The starting design is a nanobody modelled against the eukaryotic small ribosomal subunit protein uS8.

Target sequence: MVRMNVLAAALRCICNAEKRCKRQVLIRPCSKVTIKFLMVMIKHGYIGEFEVVDDHRGGKIIVNLNGRLNKCGVISPRFDVPINDMEKWTSNLLPSRQFGYVVLTTSGGIMDHEEARRKHVGGKILGFFF

Starting design: EVQLVESGGGQVETGGSLRLSCQASGSSIEDYDMAWFRQRPGKEREFVATIDDDYDEATYGSSVKGRFTISRDNAKSTVYLQMNSLKPEDTAVYYCYAVRPGESSWGQGTQVTVSS

In silico complex, binder last:
Amino acid sequence: MVRMNVLAAALRCICNAEKRCKRQVLIRPCSKVTIKFLMVMIKHGYIGEFEVVDDHRGGKIIVNLNGRLNKCGVISPRFDVPINDMEKWTSNLLPSRQFGYVVLTTSGGIMDHEEARRKHVGGKILGFFF
Amino acid sequence: EVQLVESGGGQVETGGSLRLSCQASGSSIEDYDMAWFRQRPGKEREFVATIDDDYDEATYGSSVKGRFTISRDNAKSTVYLQMNSLKPEDTAVYYCYAVRPGESSWGQGTQVTVSS
């Protein structure tokens, strides 16, 4: 049986909560990848602040929602995205060139496609949000 | 659990500089993503800068990029925000934030006021 990965479950919960106009959503378990993805989203103002709470298990995250997020999701598998292919992925996943972000895992950490381009790194795709 | 205390706030003229410090206690900070947020009066708290736990990669909000620099000194358990070319719209309470799997923490904030 293939389990859904932690990030995919987290982003589904966030997306569903935004559709329901909730002001907060609870995510569990907490993972380092999930935290870093959320930091990219908060950098661009698509979510509010979040808190991480120790529940003596996998931890949980309380995310404040601000109604600015339309969609987010995971791309599986984590395909390689060299710098030259970045435009192809952004064109396919995002509604326009000026809205939304593709999120990658790179040798310099988890970052959006604009930061990856500025730092001249490619990576593996994690997901997107807009 | 980590406890954060900000310092270095104050009043400064437009175009001036300030350096904020965030002193951590109760735990070392090397395992945390560290960040600065700010809250203008009557506004929601907004992202300013973050420095991750791996290679100290720094990322900035668009309104402060090029003017602010985040750094950390793990030996002193301290995170810094160097703020240059300050503008009146930078007036806010600045908060230090630490997060890792299983834990996050906020400081109490330090006031920065930029006069015109």
């Amino acid at each position: 049986m293939v389990r859904m990965n932690v990030l995919a479950a987290a982003l589904r919960c966030i997306c569903n909560a935004e559709k329901r106009c909730k002001r907060q959503v609870l995510i569990r378990p907490c993972s380092k990848v999930t935290i870093k993805f959320l930091m990219v989203m908060i950098k661009h103002g698509y979510i509010g602040e979040f808190e991480v709470v120790d529940d003596h298990r996998g931890g949980k995250i309380i995310v404040n929602l601000n109604g600015r997020l339309n969609k987010c999701g995971v791309i599986s598998p984590r395909f390689d995205v060299p710098i030259n292919d970045m435009e192809k992925w952004t064109s396919n996943l995002l509604p326009s060139r000026q809205f939304g972000y593709v999120v990658l895992t790179t040798s310099g950490g988890i970052m959006d496609h604009e930061e990856a381009r500025r730092k001249h790194v490619g990576g593996k795709i994690l997901g997107f949000f807009f | 659990e980590v406890q954060l205390v900000e310092s270095g706030g104050g009043q400064v003229e437009t175009g001036g500089s300030l350096r904020l410090s965030c002193q951590a206690s109760g735990s070392s900070i090397e395992d945390y993503d560290m960040a600065w947020f700010r809250q203008r009066p009557g506004k929601e708290r907004e992202f300013v800068a973050t420095i991750d736990d791996d290679y100290d990669e720094a990322t900035y909000g668009s309104s402060v990029k090029g003017r602010f620099t985040i750094s950390r000194d793990n030996a002193k358990s301290t995170v810094y925000l160097q703020m240059n070319s300050l503008k009146p719209e930078d007036t806010a309470v600045y908060y230090c934030y630490a997060v890792r799997p299983g834990e996050s923490s906020w400081g109490q904030g330090t006031q920065v006021t930029v006069s015109s």

Residues are numbered sequentially along each chain, not by an antibody scheme. The binder's acidic Asp33, Asp53 and Asp54 face a target helix bearing Lys32 and Lys36, while its CDR3 loop runs beside the target strand containing Phe50 and Val52. The framework takes part too: Phe37 and Phe47 rest against target Ile42, and Arg45 pairs with target Glu49. All structures and outcomes here are model predictions, and none has been tested experimentally.

Is the mutant with threonine in place of binder Asp53 better, worse or the same as the starting design?

Prediction: About the same. This CDR2 aspartate forms salt bridges with target Lys32 and Lys36, which threonine hardly reaches. The neighbouring binder Asp54 picks up a bridge to Lys36, which may make up for the loss. Asp53 stays.

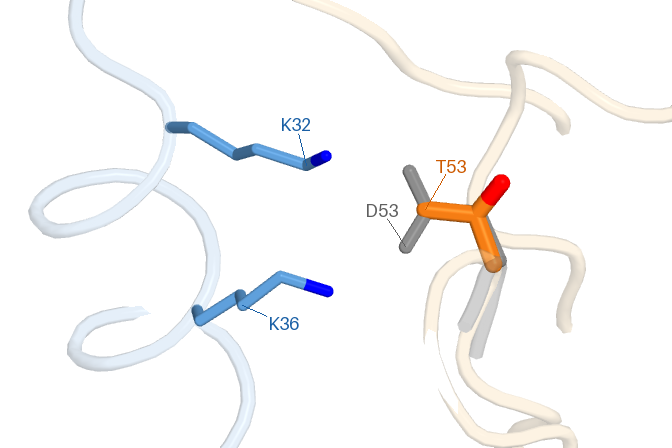
Threonine (orange) in place of binder Asp53 (gray), with target Lys32 and Lys36 in blue. Only one of the repeated predictions is pictured each time, with dashes for its possible hydrogen bonds; the text follows the consensus of the predictions, so the two can differ.

Does arginine in place of binder Tyr97 do anything to binding?

Prediction: Yes, it greatly weakens modelled binding. Tyr97, at the base of CDR3, hydrogen-bonds to the backbone of target Phe50. The mutant cannot be placed reliably on the target, so its contacts are unknown. A flexible, charged chain may be a poor substitute for a ring that holds its hydroxyl in position.

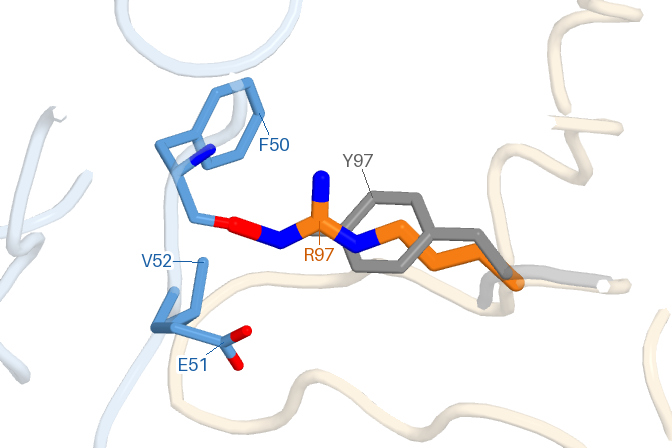
Arginine in place of binder Tyr97, with target Phe50, Glu51 and Val52.

Where does the mutant with tyrosine in place of binder Gly102 stand relative to the best design so far?

Prediction: Level with it. This CDR3 glycine makes a backbone hydrogen bond with target Asp54. Tyrosine instead lies against target Asp54, Gly58 and Gly59, apparently an even trade. Gly102 stays.

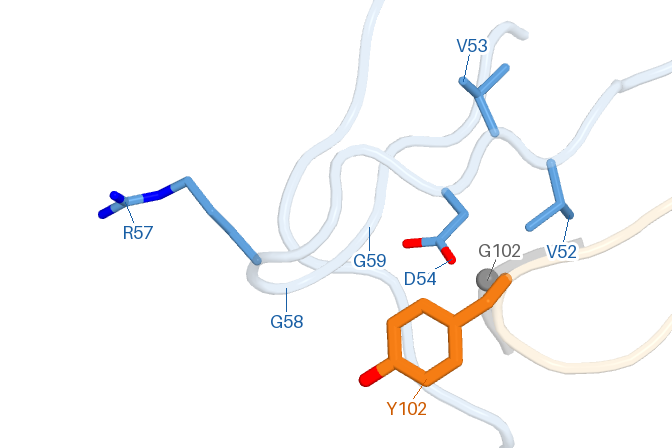
Tyrosine in place of binder Gly102, with target Asp54, Gly58, Gly59 and their neighbours.

Is the interaction likely to be reinforced by valine in place of binder Tyr55?

Prediction: No, it is likely undermined. The CDR2 tyrosine only grazes target Ser107, whereas valine settles against target Gly108. These contacts do not explain the decline, and the tyrosine is kept.

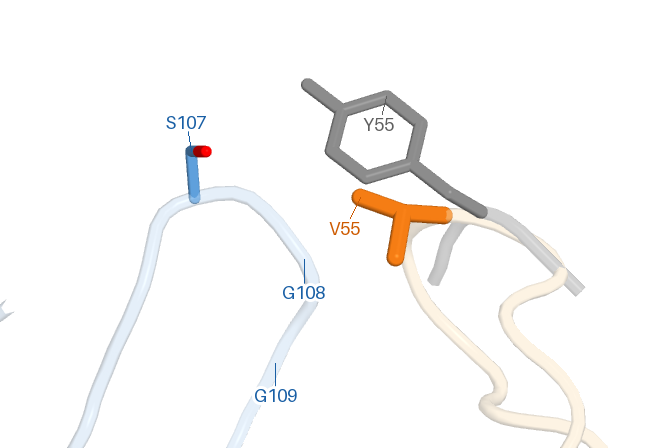
Valine in place of binder Tyr55, with target Ser107, Gly108 and Gly109.

What does glutamine in place of binder Ser104 do to the interaction?

Prediction: It loosens the computed interaction a great deal. Ser104 in CDR3 sits against target Val52, pairing backbone to backbone and adding a side-chain hydrogen bond. Glutamine still bonds to the Val52 backbone and also touches target Glu51, but the backbone pairing disappears. The longer side chain probably keeps the main chains from lining up.

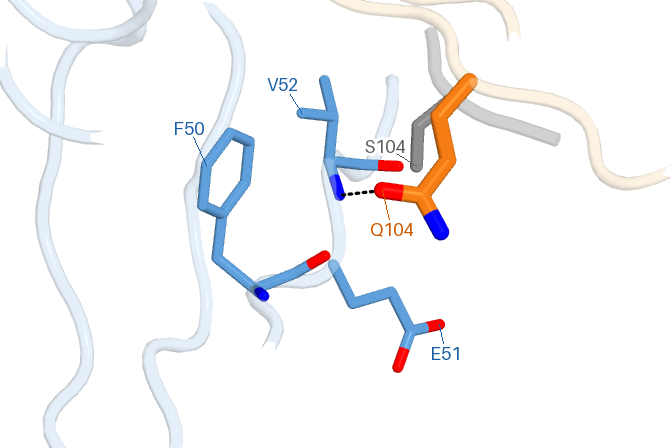
Glutamine in place of binder Ser104, with target Phe50, Glu51 and Val52.

Should methionine in place of binder Ser104 be avoided?

Prediction: Yes, expected binding drops sharply. No dependable arrangement of the complex emerges. Methionine is long, like glutamine, and lacks serine's hydroxyl, so both mutants suggest that the spot beside target Val52 suits a small hydrogen-bonding residue.

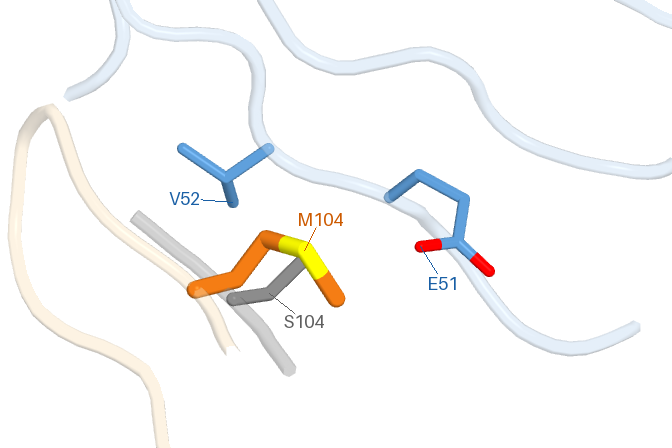
Methionine in place of binder Ser104, with target Glu51 and Val52.

Is the mutant with tyrosine in place of binder Thr59 better, worse or the same as the best design so far?

Prediction: Much worse. Thr59 in CDR2 leans on target Lys43. Tyrosine keeps that contact, reaches target Met111 and Glu115, and hydrogen-bonds to the backbone of target Ile110. The added contacts do not account for the result, though fitting in the ring may strain the rest of the interface.

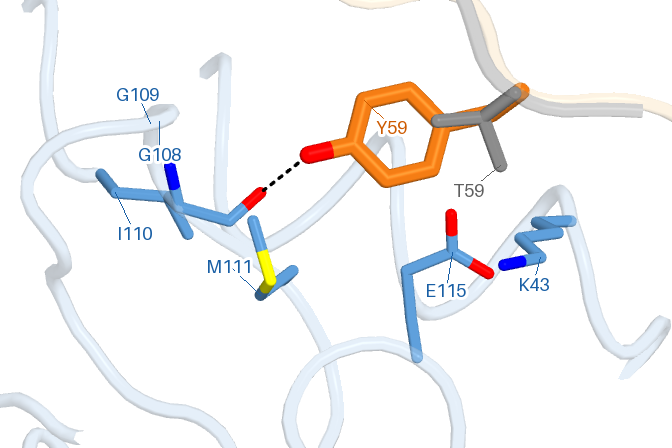
Tyrosine in place of binder Thr59, with target Lys43, Ile110, Met111 and Glu115.

Does arginine in place of binder Glu103 affect binding at all?

Prediction: Yes, it weakens modelled binding. Glu103 in CDR3 only brushes target Val52. Arginine comes faintly within reach of target Asp54 as well, but forms no salt bridge, and binder Ser104 loses its backbone pairing with Val52. A residue with little contact of its own may still unsettle a neighbour.

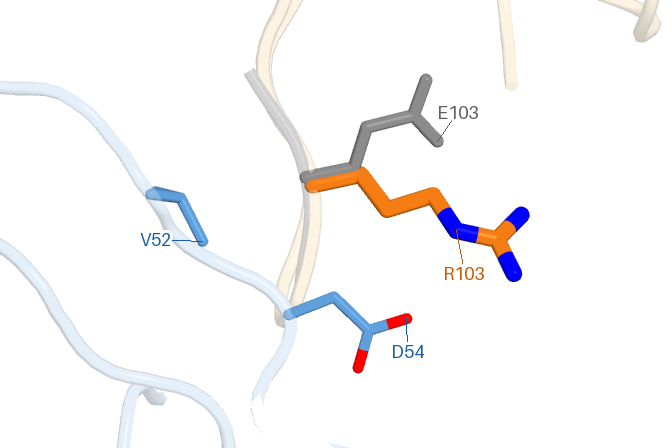
Arginine in place of binder Glu103, with target Val52 and Asp54.

Where does tyrosine in place of binder Glu103 leave the mutant relative to the best design so far?

Prediction: Behind it. Tyrosine, like glutamate, makes only glancing contact with target Val52, so the contacts offer no explanation. The starting design remains the best so far.

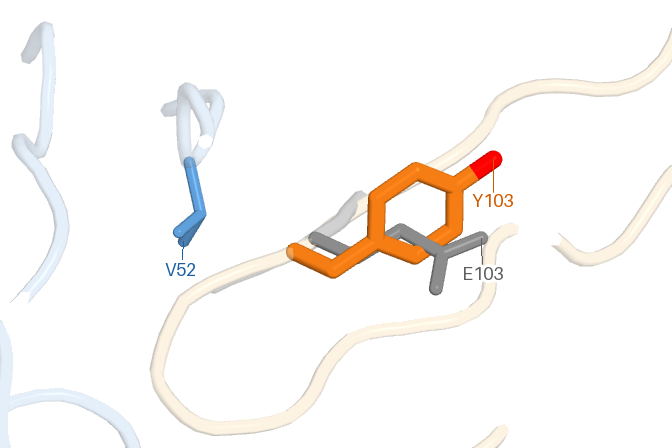
Tyrosine in place of binder Glu103, with target Val52.

Is glycine in place of binder Glu103 likely to reinforce the interaction?

Prediction: Yes, it is likely reinforced, and this mutant becomes the best design so far. Contact with target Val52 stays marginal, and binder Gly102 even loses its backbone hydrogen bond to target Asp54. The gain may come from within the loop, which could settle more easily without a side chain as large as glutamate, arginine or tyrosine. Gly103 is carried forward.

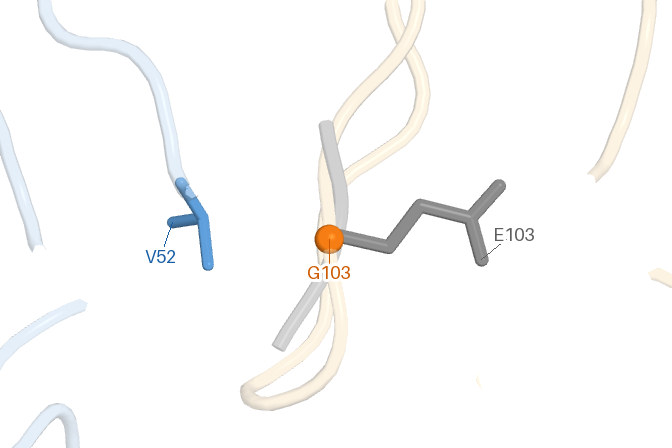
Glycine in place of binder Glu103, with target Val52.

What happens to the interaction with asparagine in place of binder Asp53?

Prediction: Nothing notable; the modelled interaction holds. The salt bridges to target Lys32 and Lys36 give way to a hydrogen bond with Lys36, and binder Thr50 loses contact with target Met39. As with threonine, binder Asp54 gains a bridge to Lys36, suggesting that these aspartates can cover for one another. Asp53 stays.

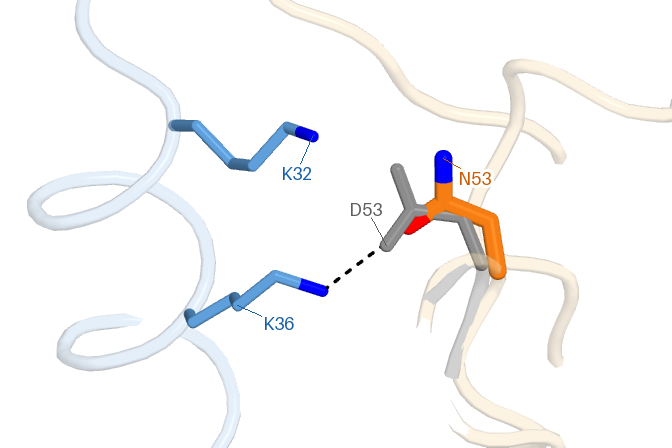
Asparagine in place of binder Asp53, with target Lys32 and Lys36.

Should isoleucine in place of binder Gly102 be avoided?

Prediction: Yes, computed binding falls steeply. Gly102 now only skims target Val52 and Asp54, and with isoleucine the binder's placement becomes uncertain. Bulk alone is an unlikely cause, since tyrosine is tolerated here, albeit alongside Glu103. Isoleucine branches next to the backbone and may hinder the turn this loop makes.

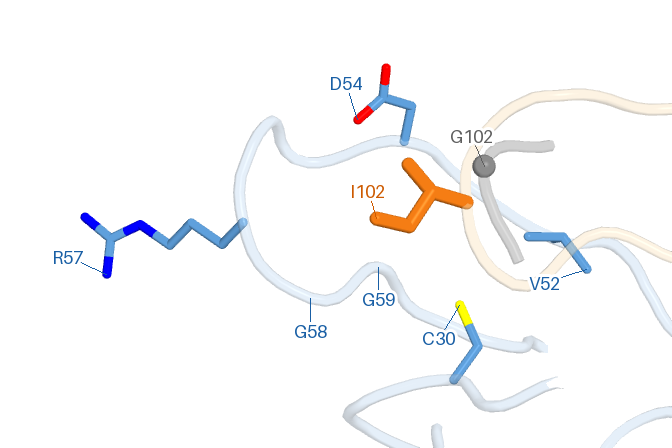
Isoleucine in place of binder Gly102, with target Val52, Asp54 and nearby loop residues.

Is the mutant with tyrosine in place of binder Asp52 better, worse or the same as the best design so far?

Prediction: About the same. Asp52 in CDR2 forms a salt bridge with target Lys36, whereas tyrosine rests against that lysine. Binder Asp54 loses its bridge to target Lys32, while binder Thr59 gains hydrogen bonds to target Lys43 and Glu115. Gains and losses seem to cancel, and Asp52 is kept.

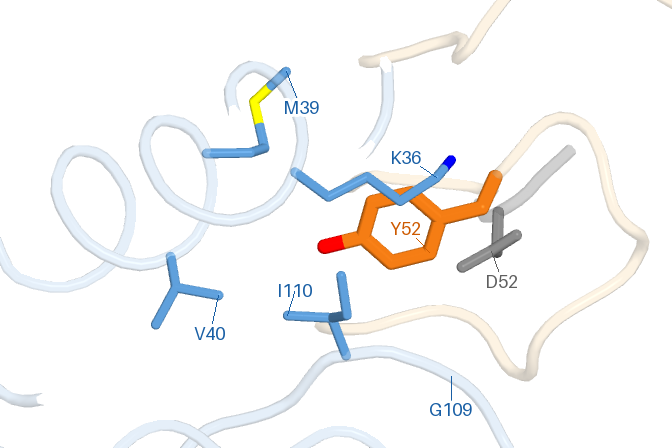
Tyrosine in place of binder Asp52, with target Lys36, Met39, Val40, Gly109 and Ile110.

Does isoleucine in place of binder Thr59 do anything to binding?

Prediction: Yes, it weakens expected binding. Isoleucine touches target Lys43 as threonine does, but binder Lys65 loses its contact with target Arg118 and comes close to the positively charged Lys43. That repulsion, or the missing hydroxyl, may be the cost. Together with the tyrosine mutant, this points to a small polar residue here.

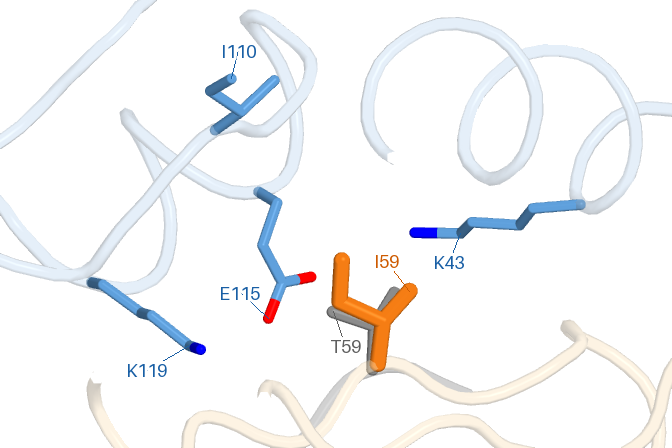
Isoleucine in place of binder Thr59, with target Lys43, Ile110, Glu115 and Lys119.

Where does the mutant with leucine in place of binder Glu57 stand relative to the best design so far?

Prediction: Ahead of it. The CDR2 glutamate lies against target Gly108 and forms a salt bridge with target Lys119. Leucine nestles among target Gly109, Met111 and Lys119, and binder Thr59 gains contact with target Glu115. Surface salt bridges compete with water and often add little, so covering methionine and the hydrocarbon part of lysine is plausibly worth more. Leu57 is carried forward.

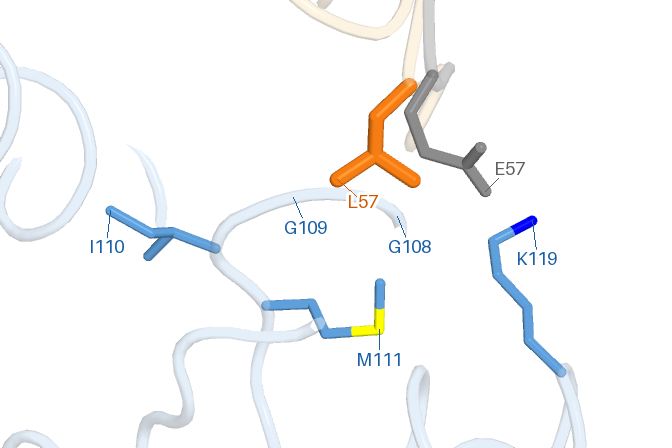
Leucine in place of binder Glu57, with target Gly108, Gly109, Met111 and Lys119.

Is the interaction likely to be reinforced by aspartate in place of binder Gly103?

Prediction: No, it is likely left as is. Both residues scarcely meet target Val52, and binder Phe47 gains contact with target Met39. That aspartate matches glycine suggests small size matters more here than charge or glycine's special flexibility. Gly103 stays.

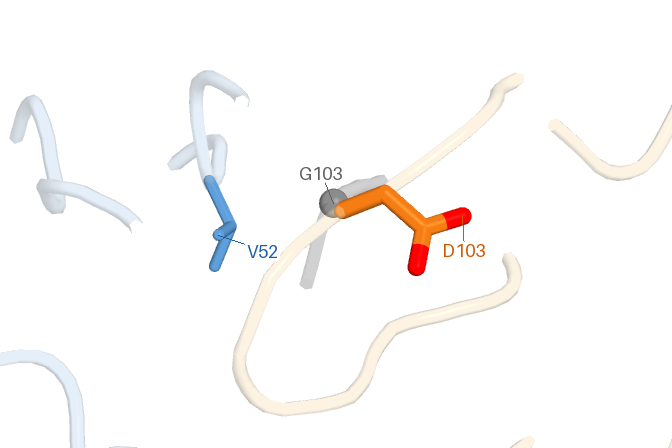
Aspartate in place of binder Gly103, with target Val52.

The best design overall carries leucine in place of Glu57 and glycine in place of Glu103. It is predicted to bind far better than the starting design, and its interface is modelled with confidence.

Final design: EVQLVESGGGQVETGGSLRLSCQASGSSIEDYDMAWFRQRPGKEREFVATIDDDYDLATYGSSVKGRFTISRDNAKSTVYLQMNSLKPEDTAVYYCYAVRPGGSSWGQGTQVTVSS

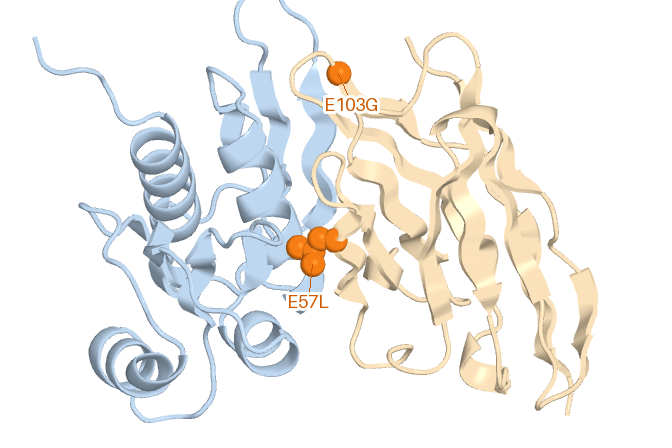
The final complex, with the target in pale blue, the binder in pale orange and the side chains that differ from the start as orange spheres.

The predictions favor a binder whose CDR3 fits closely along the target strand from Glu49 to Val52. Binder Tyr97 bonds to the backbone of target Phe50, and the small, polar Ser104 pairs with target Val52. Nearby, binder position 103 does best with glycine or the short aspartate. The binder's Phe37, Phe47, Val99 and Pro101 cover the target helix around Ile35 and Ile42, and its Arg45 and Trp106 meet target Glu49, though no mutant probes these positions.

In CDR2, the predictions favor hydrophobic leucine at position 57, facing target Met111, along with tyrosine at 55 against the target loop from Ser107 to Gly109, and a compact, polar threonine at 59. An acidic cluster complements target Lys32 and Lys36, although binder Asp52 or Asp53 can individually lose its charge at little predicted cost. The binder replacements to avoid are arginine at 97, long side chains at 104, large ones at 103, isoleucine at 102, valine at 55, and tyrosine or isoleucine at 59.